Q: The target is a valyl-tRNA synthetase tRNA-binding arm domain-containing protein from Oceanospirillaceae: MSVTDHAQHITHLQAELARLDDEINRIANKLNNAGFINRVPAALIEKEQKKMAGFQKLQAQIQQKISQANSD

The starting antibody Fv, numbered sequentially along each chain, is: VH: QVQLQQPGAELVKPGASVKLSCKASGYTFTSSYIHWVKQRPGRGLEWIGRIRPVSGYTKYNEKFKSKATLTVDKPSSTAYMQLSSLTSEDSAVYYCARRPSGPGFPLDYWGQGTTVTVSS VL: QAVVTQESALTTSPGETVTLTCRSSTGAVTVFNFANWVQEKPDHLFTGLIGGTSNRLPGVPARFSGSLIGNKAALTITGAQTEDEAIYFCALIAVNNGVFGGGTKLTVL

Here is the predicted structure of the unmutated complex.
Amino acid sequence: MSVTDHAQHITHLQAELARLDDEINRIANKLNNAGFINRVPAALIEKEQKKMAGFQKLQAQIQQKISQANSD
Amino acid sequence: QVQLQQPGAELVKPGASVKLSCKASGYTFTSSYIHWVKQRPGRGLEWIGRIRPVSGYTKYNEKFKSKATLTVDKPSSTAYMQLSSLTSEDSAVYYCARRPSGPGFPLDYWGQGTTVTVSS
Amino acid sequence: QAVVTQESALTTSPGETVTLTCRSSTGAVTVFNFANWVQEKPDHLFTGLIGGTSNRLPGVPARFSGSLIGNKAALTITGAQTEDEAIYFCALIAVNNGVFGGGTKLTVL
């Protein structure tokens, strides 16, 4: 992998982190809204919480890939 | 060696505008958000807004929407905040802070701040 | 609009454990508020300590920990050191905004 391809790969991974930030932000907005929390069944709140946890897990995996790429 | 470099001071007249700079180094500028924060003695810290350098998209504290304008210059890795229609209420220290993408939304590295003094 | 409240000042001694708290006017602080803790030392030297309630940032000493206690975010310093004398701010990053507390001045005597 050339120096240019290496930099493009890291930039792509960073863009993926940012997209996941946006998904997490949308869910956190809902979960921090008292009107939403009080109107929505607990099962749907749990579904949103699980979705956010999945996105955070993906972010941790991507951060590990970026860390590994920078060490190489 | 992440650094956010800000000028130390700006002296400005009431009614004028000032454009504050925040030059980033030691990381990929487009990989993180830049947040701007106001500090006055006895008032703690006030969040002004943030900008996403890759897109230029901004979000502002409602209190500052008519006061502050955030921009970036990607080639120079520099974030800017313009403050308009300055009054004595705008005299403060202004910081830029980095928020890398990733869990927890940390504000990990901060500039040293620019002291803005608005005087007649 | 949320108001974030912190103790204005706390005094501790070297080797003691001290806990700083962060309360929101809008309700309990949860992991979904992504509480951040930032340290200010003299000459406007700001350093991030904790993000996302409990995530210690790289390079931050292990004596600093973040948690939720009751309805508040908390920063605990286990075995305070004289260099920990500083002002500590919490911030609740509610999605596309941030609200800072007024800061806690920690004195280590």

A: All structures and binding effects described here are computed, not measured.

Q: What happens with glutamine in place of VH Ser101 and arginine in place of VH Gly102?

A: In this part of CDR-H3, the serine lies against target Leu17, and both it and the glycine backbone hydrogen-bond to target Asp21. The pair is predicted to be deleterious, and neither mutation is kept. No reliable pose emerges, perhaps because longer side chains crowd a loop so close to the helix.

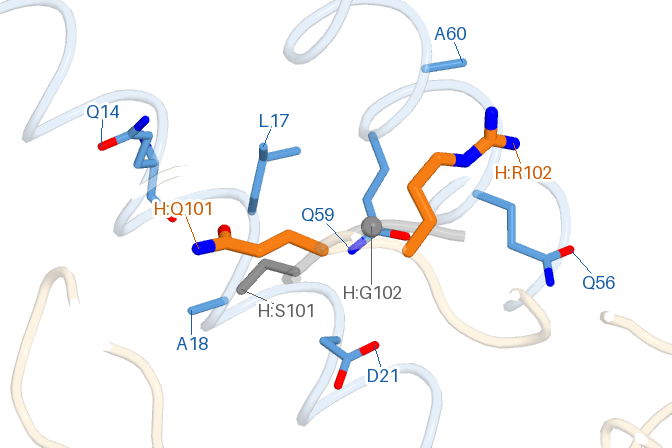
Glutamine at VH 101 and arginine at VH 102 near target Leu17 and Asp21, with old side chains gray, new ones orange and target residues blue. Here and below, any dashes link polar atoms that lie close in one sampled model; only those that persist from model to model count as bonds in the text.

Q: What about arginine in place of VH Ser101, with methionine in place of VL Asn96?

A: The serine meets target Leu17 and Asp21, while the CDR-L3 asparagine grazes target Asn25. This is a poorer predicted binder, so the starting design stays. The pose is too uncertain to show which mutation is responsible.

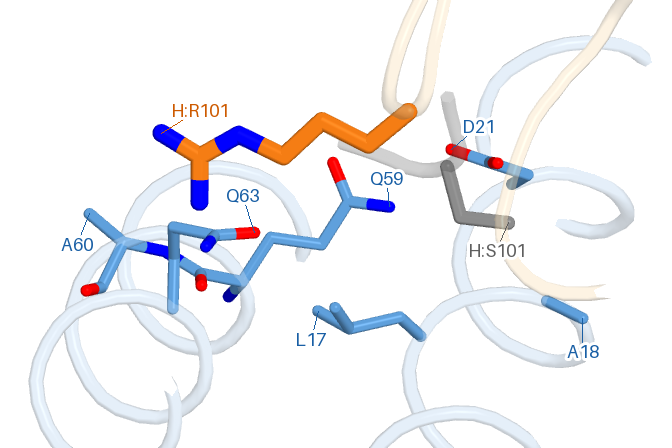
Arginine at VH 101 near target Leu17, Ala18 and Asp21.

Q: And valine in place of VH Gly102, with arginine in place of VL Val95?

A: The glycine backbone bonds to target Asp21, and VL Val95 rests on target Asn25 and Asn29. The step is predicted to weaken binding and is dropped. Again there is no dependable pose, though either larger side chain might be hard to accommodate.

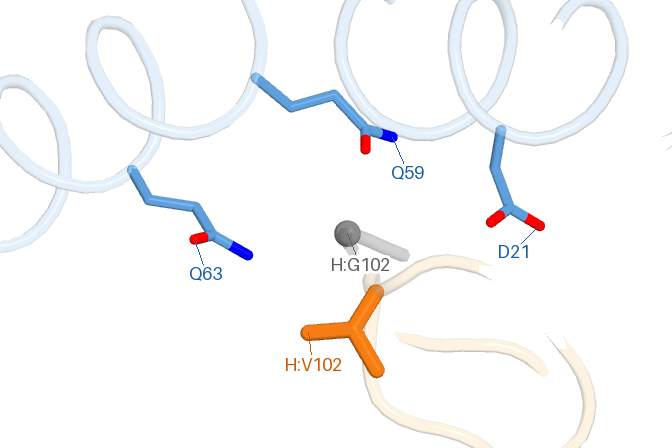
Valine at VH 102 near target Asp21, Gln59 and Gln63.

Q: What does tyrosine in place of VH Pro106 do, together with isoleucine in place of VL Leu57?

A: These positions, in CDR-H3 and CDR-L2, have no consistent contact with the target. The pair is predicted to be beneficial and gives the best design so far. The new residues make no steady contact either. Elsewhere, VH Tyr33 gains a hydrogen bond to target Asp21 as VH Ser101 loses its own, and VH Pro103 reaches target Gln63. The effect may be indirect, through loop shape.

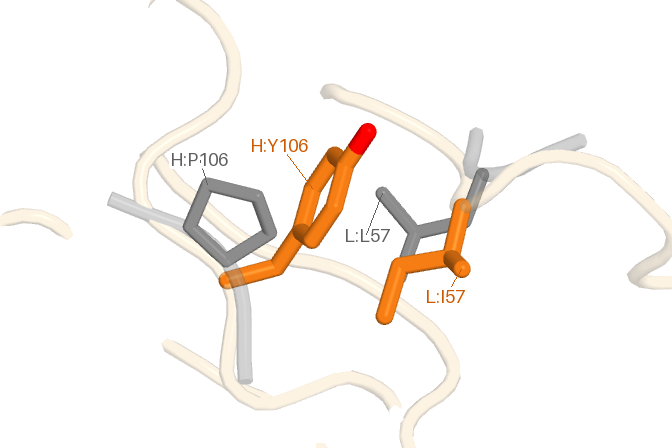
Tyrosine at VH 106 and isoleucine at VL 57, with no target residue close enough to show.

Q: How does tyrosine in place of VH Phe105 fare?

A: The CDR-H3 phenylalanine sits against target Asp21 and Ile24. This mutation is predicted to strengthen binding and is carried forward. Tyrosine contacts target Gln56 and hydrogen-bonds to Gln59, while VH Arg99 gains a salt bridge to target Asp21. The added hydroxyl probably helps by giving the ring a polar anchor.

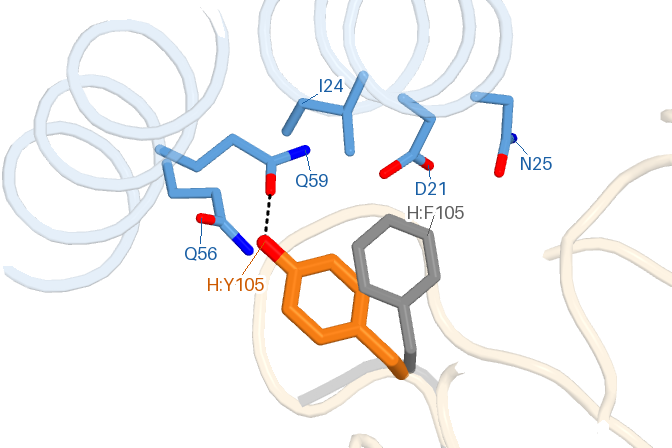
Tyrosine at VH 105 among target Asp21, Ile24, Gln56 and Gln59.

Q: And serine in place of VH Pro103?

A: This CDR-H3 proline nestles against target Gln59 and Gln63. The variant is a much poorer predicted binder, so proline stays. No trustworthy pose remains. Proline likely supplies both a nonpolar surface and a backbone constraint that serine lacks.

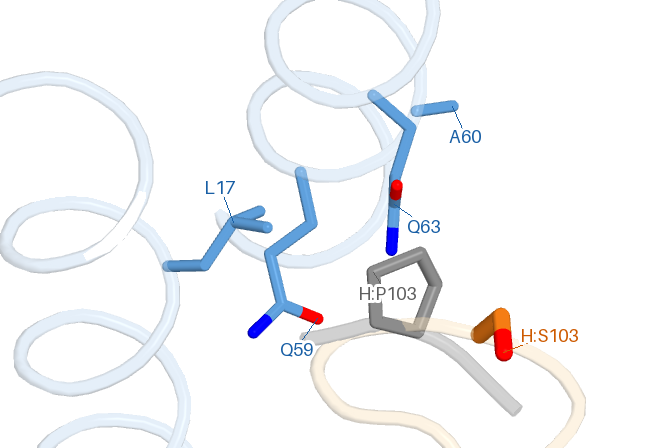
Serine at VH 103 near target Leu17, Gln59 and Gln63.

Q: What comes of isoleucine in place of VH Ser101, with threonine in place of VL Val31?

A: The serine now rests on target Ala18, and the CDR-L1 valine has no stable contact. The result is a better predicted binder and becomes the best design so far. Isoleucine covers target Leu17 and Ala18, while threonine stays off the target. VL Asn96 gains a backbone hydrogen bond to target Asn25, and VH Ser31 loosens from target Gln14. Covering a hydrophobic patch is a plausible reason, though the mutations are not separated.

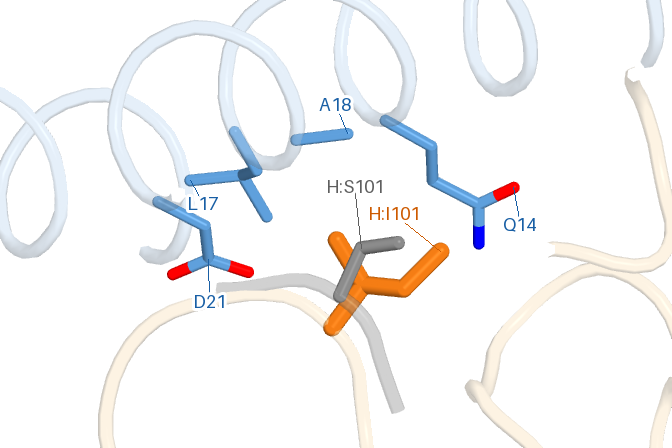
Isoleucine at VH 101 beside target Leu17 and Ala18.

Q: What about glycine in place of VH Ser32?

A: This CDR-H1 serine makes no lasting target contact. The mutation is predicted to be neutral and is not adopted. Glycine makes none either, which may explain the indifference.

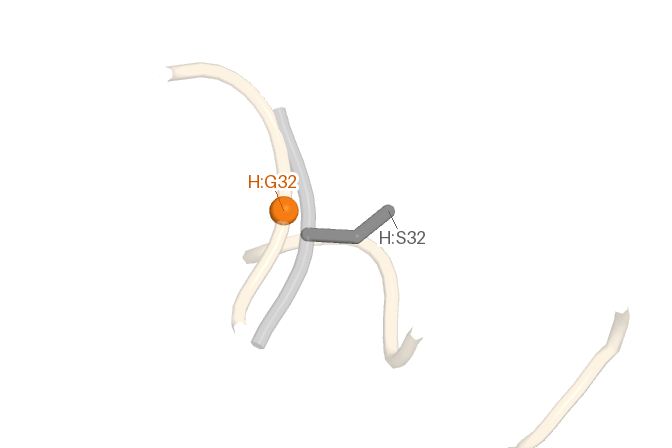
Glycine at VH 32, with no target residue near enough to draw.

Q: And aspartate in place of VH Thr30, with proline in place of VH Gly102?

A: The CDR-H1 threonine brushes target Gln14, and the glycine backbone bonds to target Asp21. The pair is predicted to be strongly deleterious and is discarded. The pose shifts: aspartate makes a backbone hydrogen bond to target Gln63, proline only skims target Gln59, and VH Ile101 leaves target Leu17 and Ala18. Proline has no amide hydrogen to donate to Asp21, which could contribute, but the aspartate may matter too.

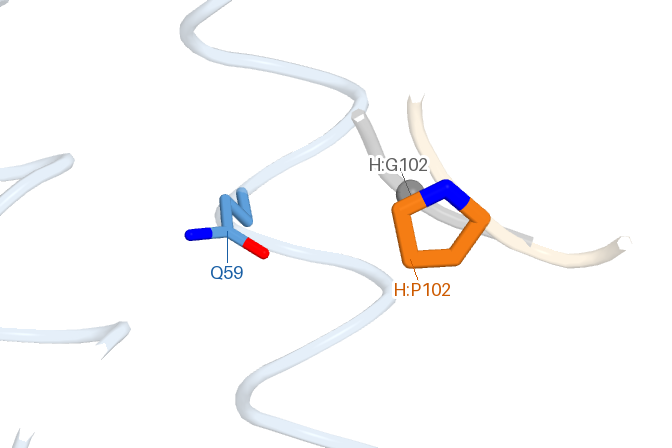
Proline at VH 102 near target Gln59, with the earlier binder overlaid on the new pose.

Q: What happens with serine in place of VH Ile101 and phenylalanine in place of VH Tyr105?

A: The isoleucine covers target Leu17 and Ala18, and the tyrosine bonds to target Gln59. Restoring both starting residues is predicted to weaken binding, so neither returns. Serine makes only glancing contacts, phenylalanine settles on target Ile24, and VL Asn96 loses target Asn25. Reduced hydrophobic cover and the missing hydroxyl could both play a part.

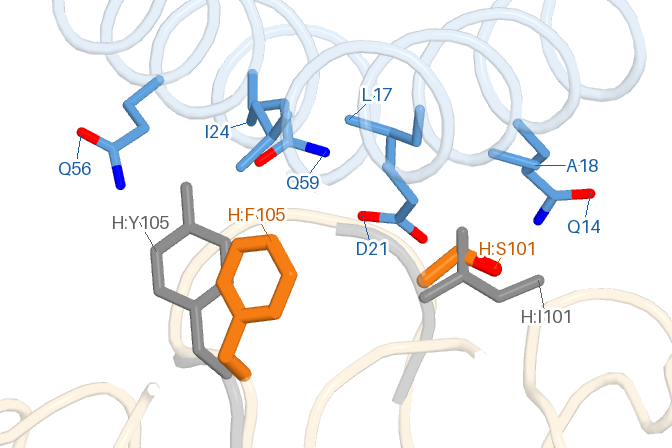
Serine at VH 101 and phenylalanine at VH 105 near target Leu17, Ala18, Ile24 and Gln59.

Q: How about threonine in place of VH Ser31, with histidine in place of VH Tyr105?

A: The CDR-H1 serine just reaches target Gln14, while the tyrosine bonds to target Gln59. This is a poorer predicted binder and is set aside. Threonine sits more firmly on Gln14, but histidine only brushes its target neighbors, and VL Asn96 loses its backbone bond to target Asn25. The shorter ring may not span the gap to Gln59.

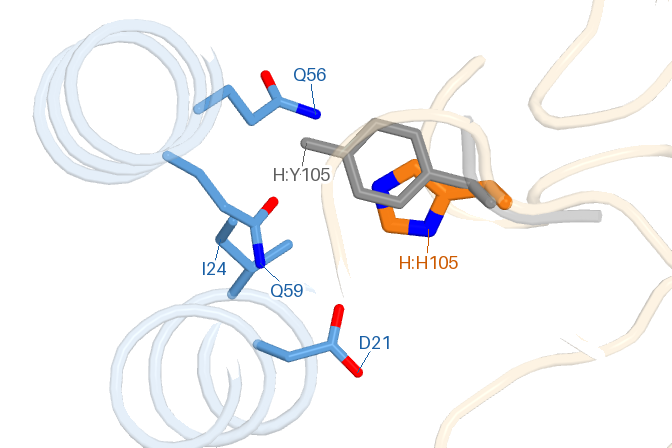
Histidine at VH 105 near target Asp21, Ile24, Gln56 and Gln59.

Q: And phenylalanine in place of VH Tyr105, with tyrosine in place of VL Phe32?

A: VH Tyr105 bonds to target Gln59. In CDR-L1, VL Phe32 lies against target Leu31, Gln49 and Met52, with a backbone hydrogen bond to Asn32. The step is predicted to be neutral, and the best design so far stands. The Gln59 bond disappears, while the VL tyrosine keeps the old contacts except Gln49. Either that bond matters less here or the VL mutation offsets its loss.

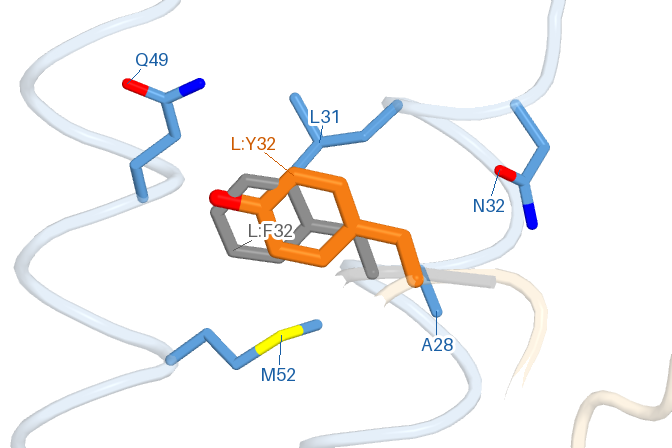
Tyrosine at VL 32 near target Leu31, Asn32, Gln49 and Met52.

Q: What does asparagine in place of VH Arg52 do?

A: This CDR-H2 arginine leans on target Ala18. Predicted binding is about unchanged, and arginine stays. Asparagine scarcely reaches Ala18, and VL Asn96 loses its backbone bond to target Asn25, suggesting that neither contact is decisive.

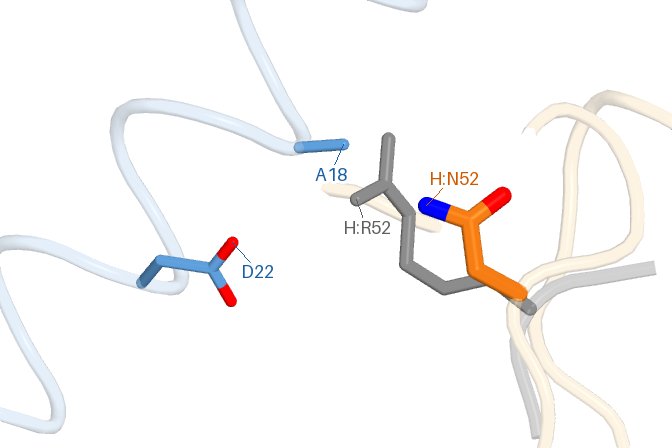
Asparagine at VH 52 near target Ala18 and Asp22.

Q: What about glycine in place of VH Ser31, with serine in place of VL Phe32?

A: The VH serine grazes target Gln14. The phenylalanine contacts target Leu31, Gln49 and Met52 and bonds to Asn32 through its backbone. The pair is predicted to strengthen binding, and both are kept. Glycine still grazes Gln14. The new serine sits against target Ala28 and Leu31, retains the backbone bond and adds another hydrogen bond to Asn32. That close polar fit may outweigh the lost ring, although the glycine could contribute.

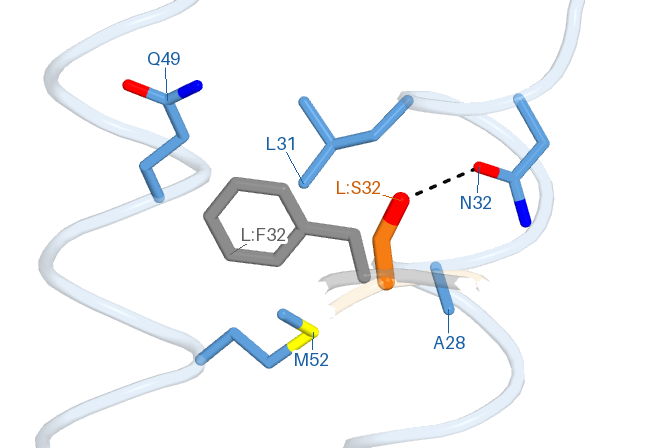
Serine at VL 32 near target Ala28, Leu31 and Asn32.

Q: And glutamine in place of VH Tyr33, with lysine in place of VH Arg50?

A: The CDR-H1 tyrosine presses against target Asp21 and hydrogen-bonds to it, while the arginine lightly touches target Asp22. The step is predicted to be strongly deleterious and is not retained. The pose moves, leaving glutamine barely on Asp21 and lysine barely on target Asn25. VH Gly102 loses its bond to Asp21. New salt bridges, from VH Arg52 to Asp22 and VH Arg99 to Asp21, apparently cannot compensate. Losing the tyrosine is a likely cause, but it is not isolated.

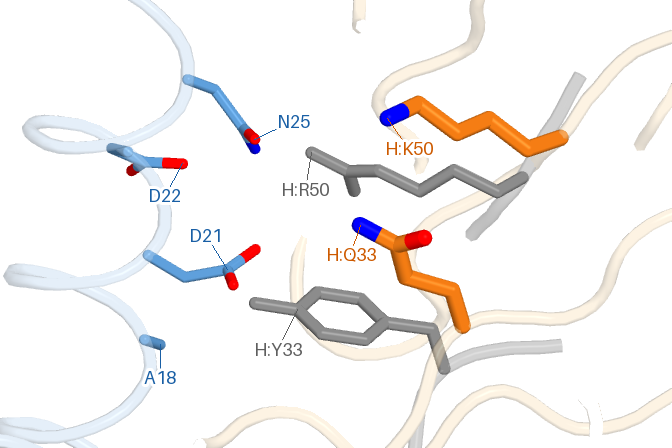
Glutamine at VH 33 and lysine at VH 50 near target Asp21, Asp22 and Asn25.

Q: Which design is best overall?

A: It carries VH Gly31, Ile101, Tyr105 and Tyr106, with VL Thr31, Ser32 and Ile57. It is a far better predicted binder than the start, with a confidently modelled interface. Its sequence is: VH: QVQLQQPGAELVKPGASVKLSCKASGYTFTGSYIHWVKQRPGRGLEWIGRIRPVSGYTKYNEKFKSKATLTVDKPSSTAYMQLSSLTSEDSAVYYCARRPIGPGYYLDYWGQGTTVTVSS VL: QAVVTQESALTTSPGETVTLTCRSSTGAVTTSNFANWVQEKPDHLFTGLIGGTSNRIPGVPARFSGSLIGNKAALTITGAQTEDEAIYFCALIAVNNGVFGGGTKLTVL

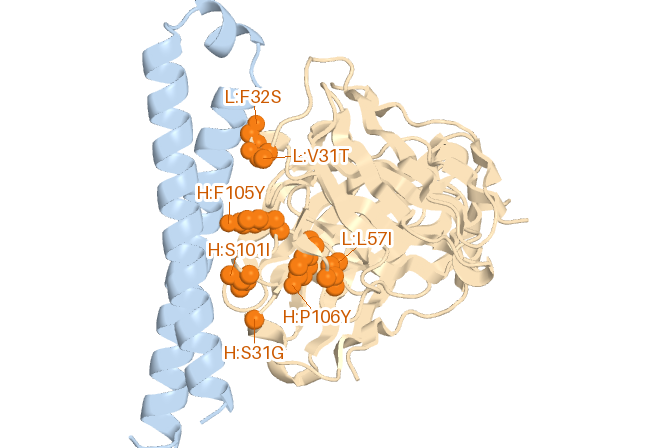
The whole final complex, with the target pale blue, the binder pale orange and side chains that differ from the start as orange spheres.

Q: What does this target want from a binder?

A: The predictions favor hydrogen bonds to target Asp21 from VH Tyr33 and the backbone of VH Gly102. Around these, they favor hydrophobic isoleucine at VH 101 over target Leu17 and Ala18, rigid proline at VH 103 against target Leu17, Gln59 and Gln63, and tyrosine at VH 105 reaching Gln59. A small polar residue at VL 32 suits target Asn32. VL Phe34 covers target Ile24 and Ala28, while VL Val95, Asn96 and Asn97 engage target Asp22, Asn25 and Asn29.

The clearest thing to avoid is serine at VH 103. With less certainty, since the mutations come in pairs, the predictions also disfavor long polar side chains at VH 101, replacing VH Gly102 or Tyr33, and histidine at VH 105.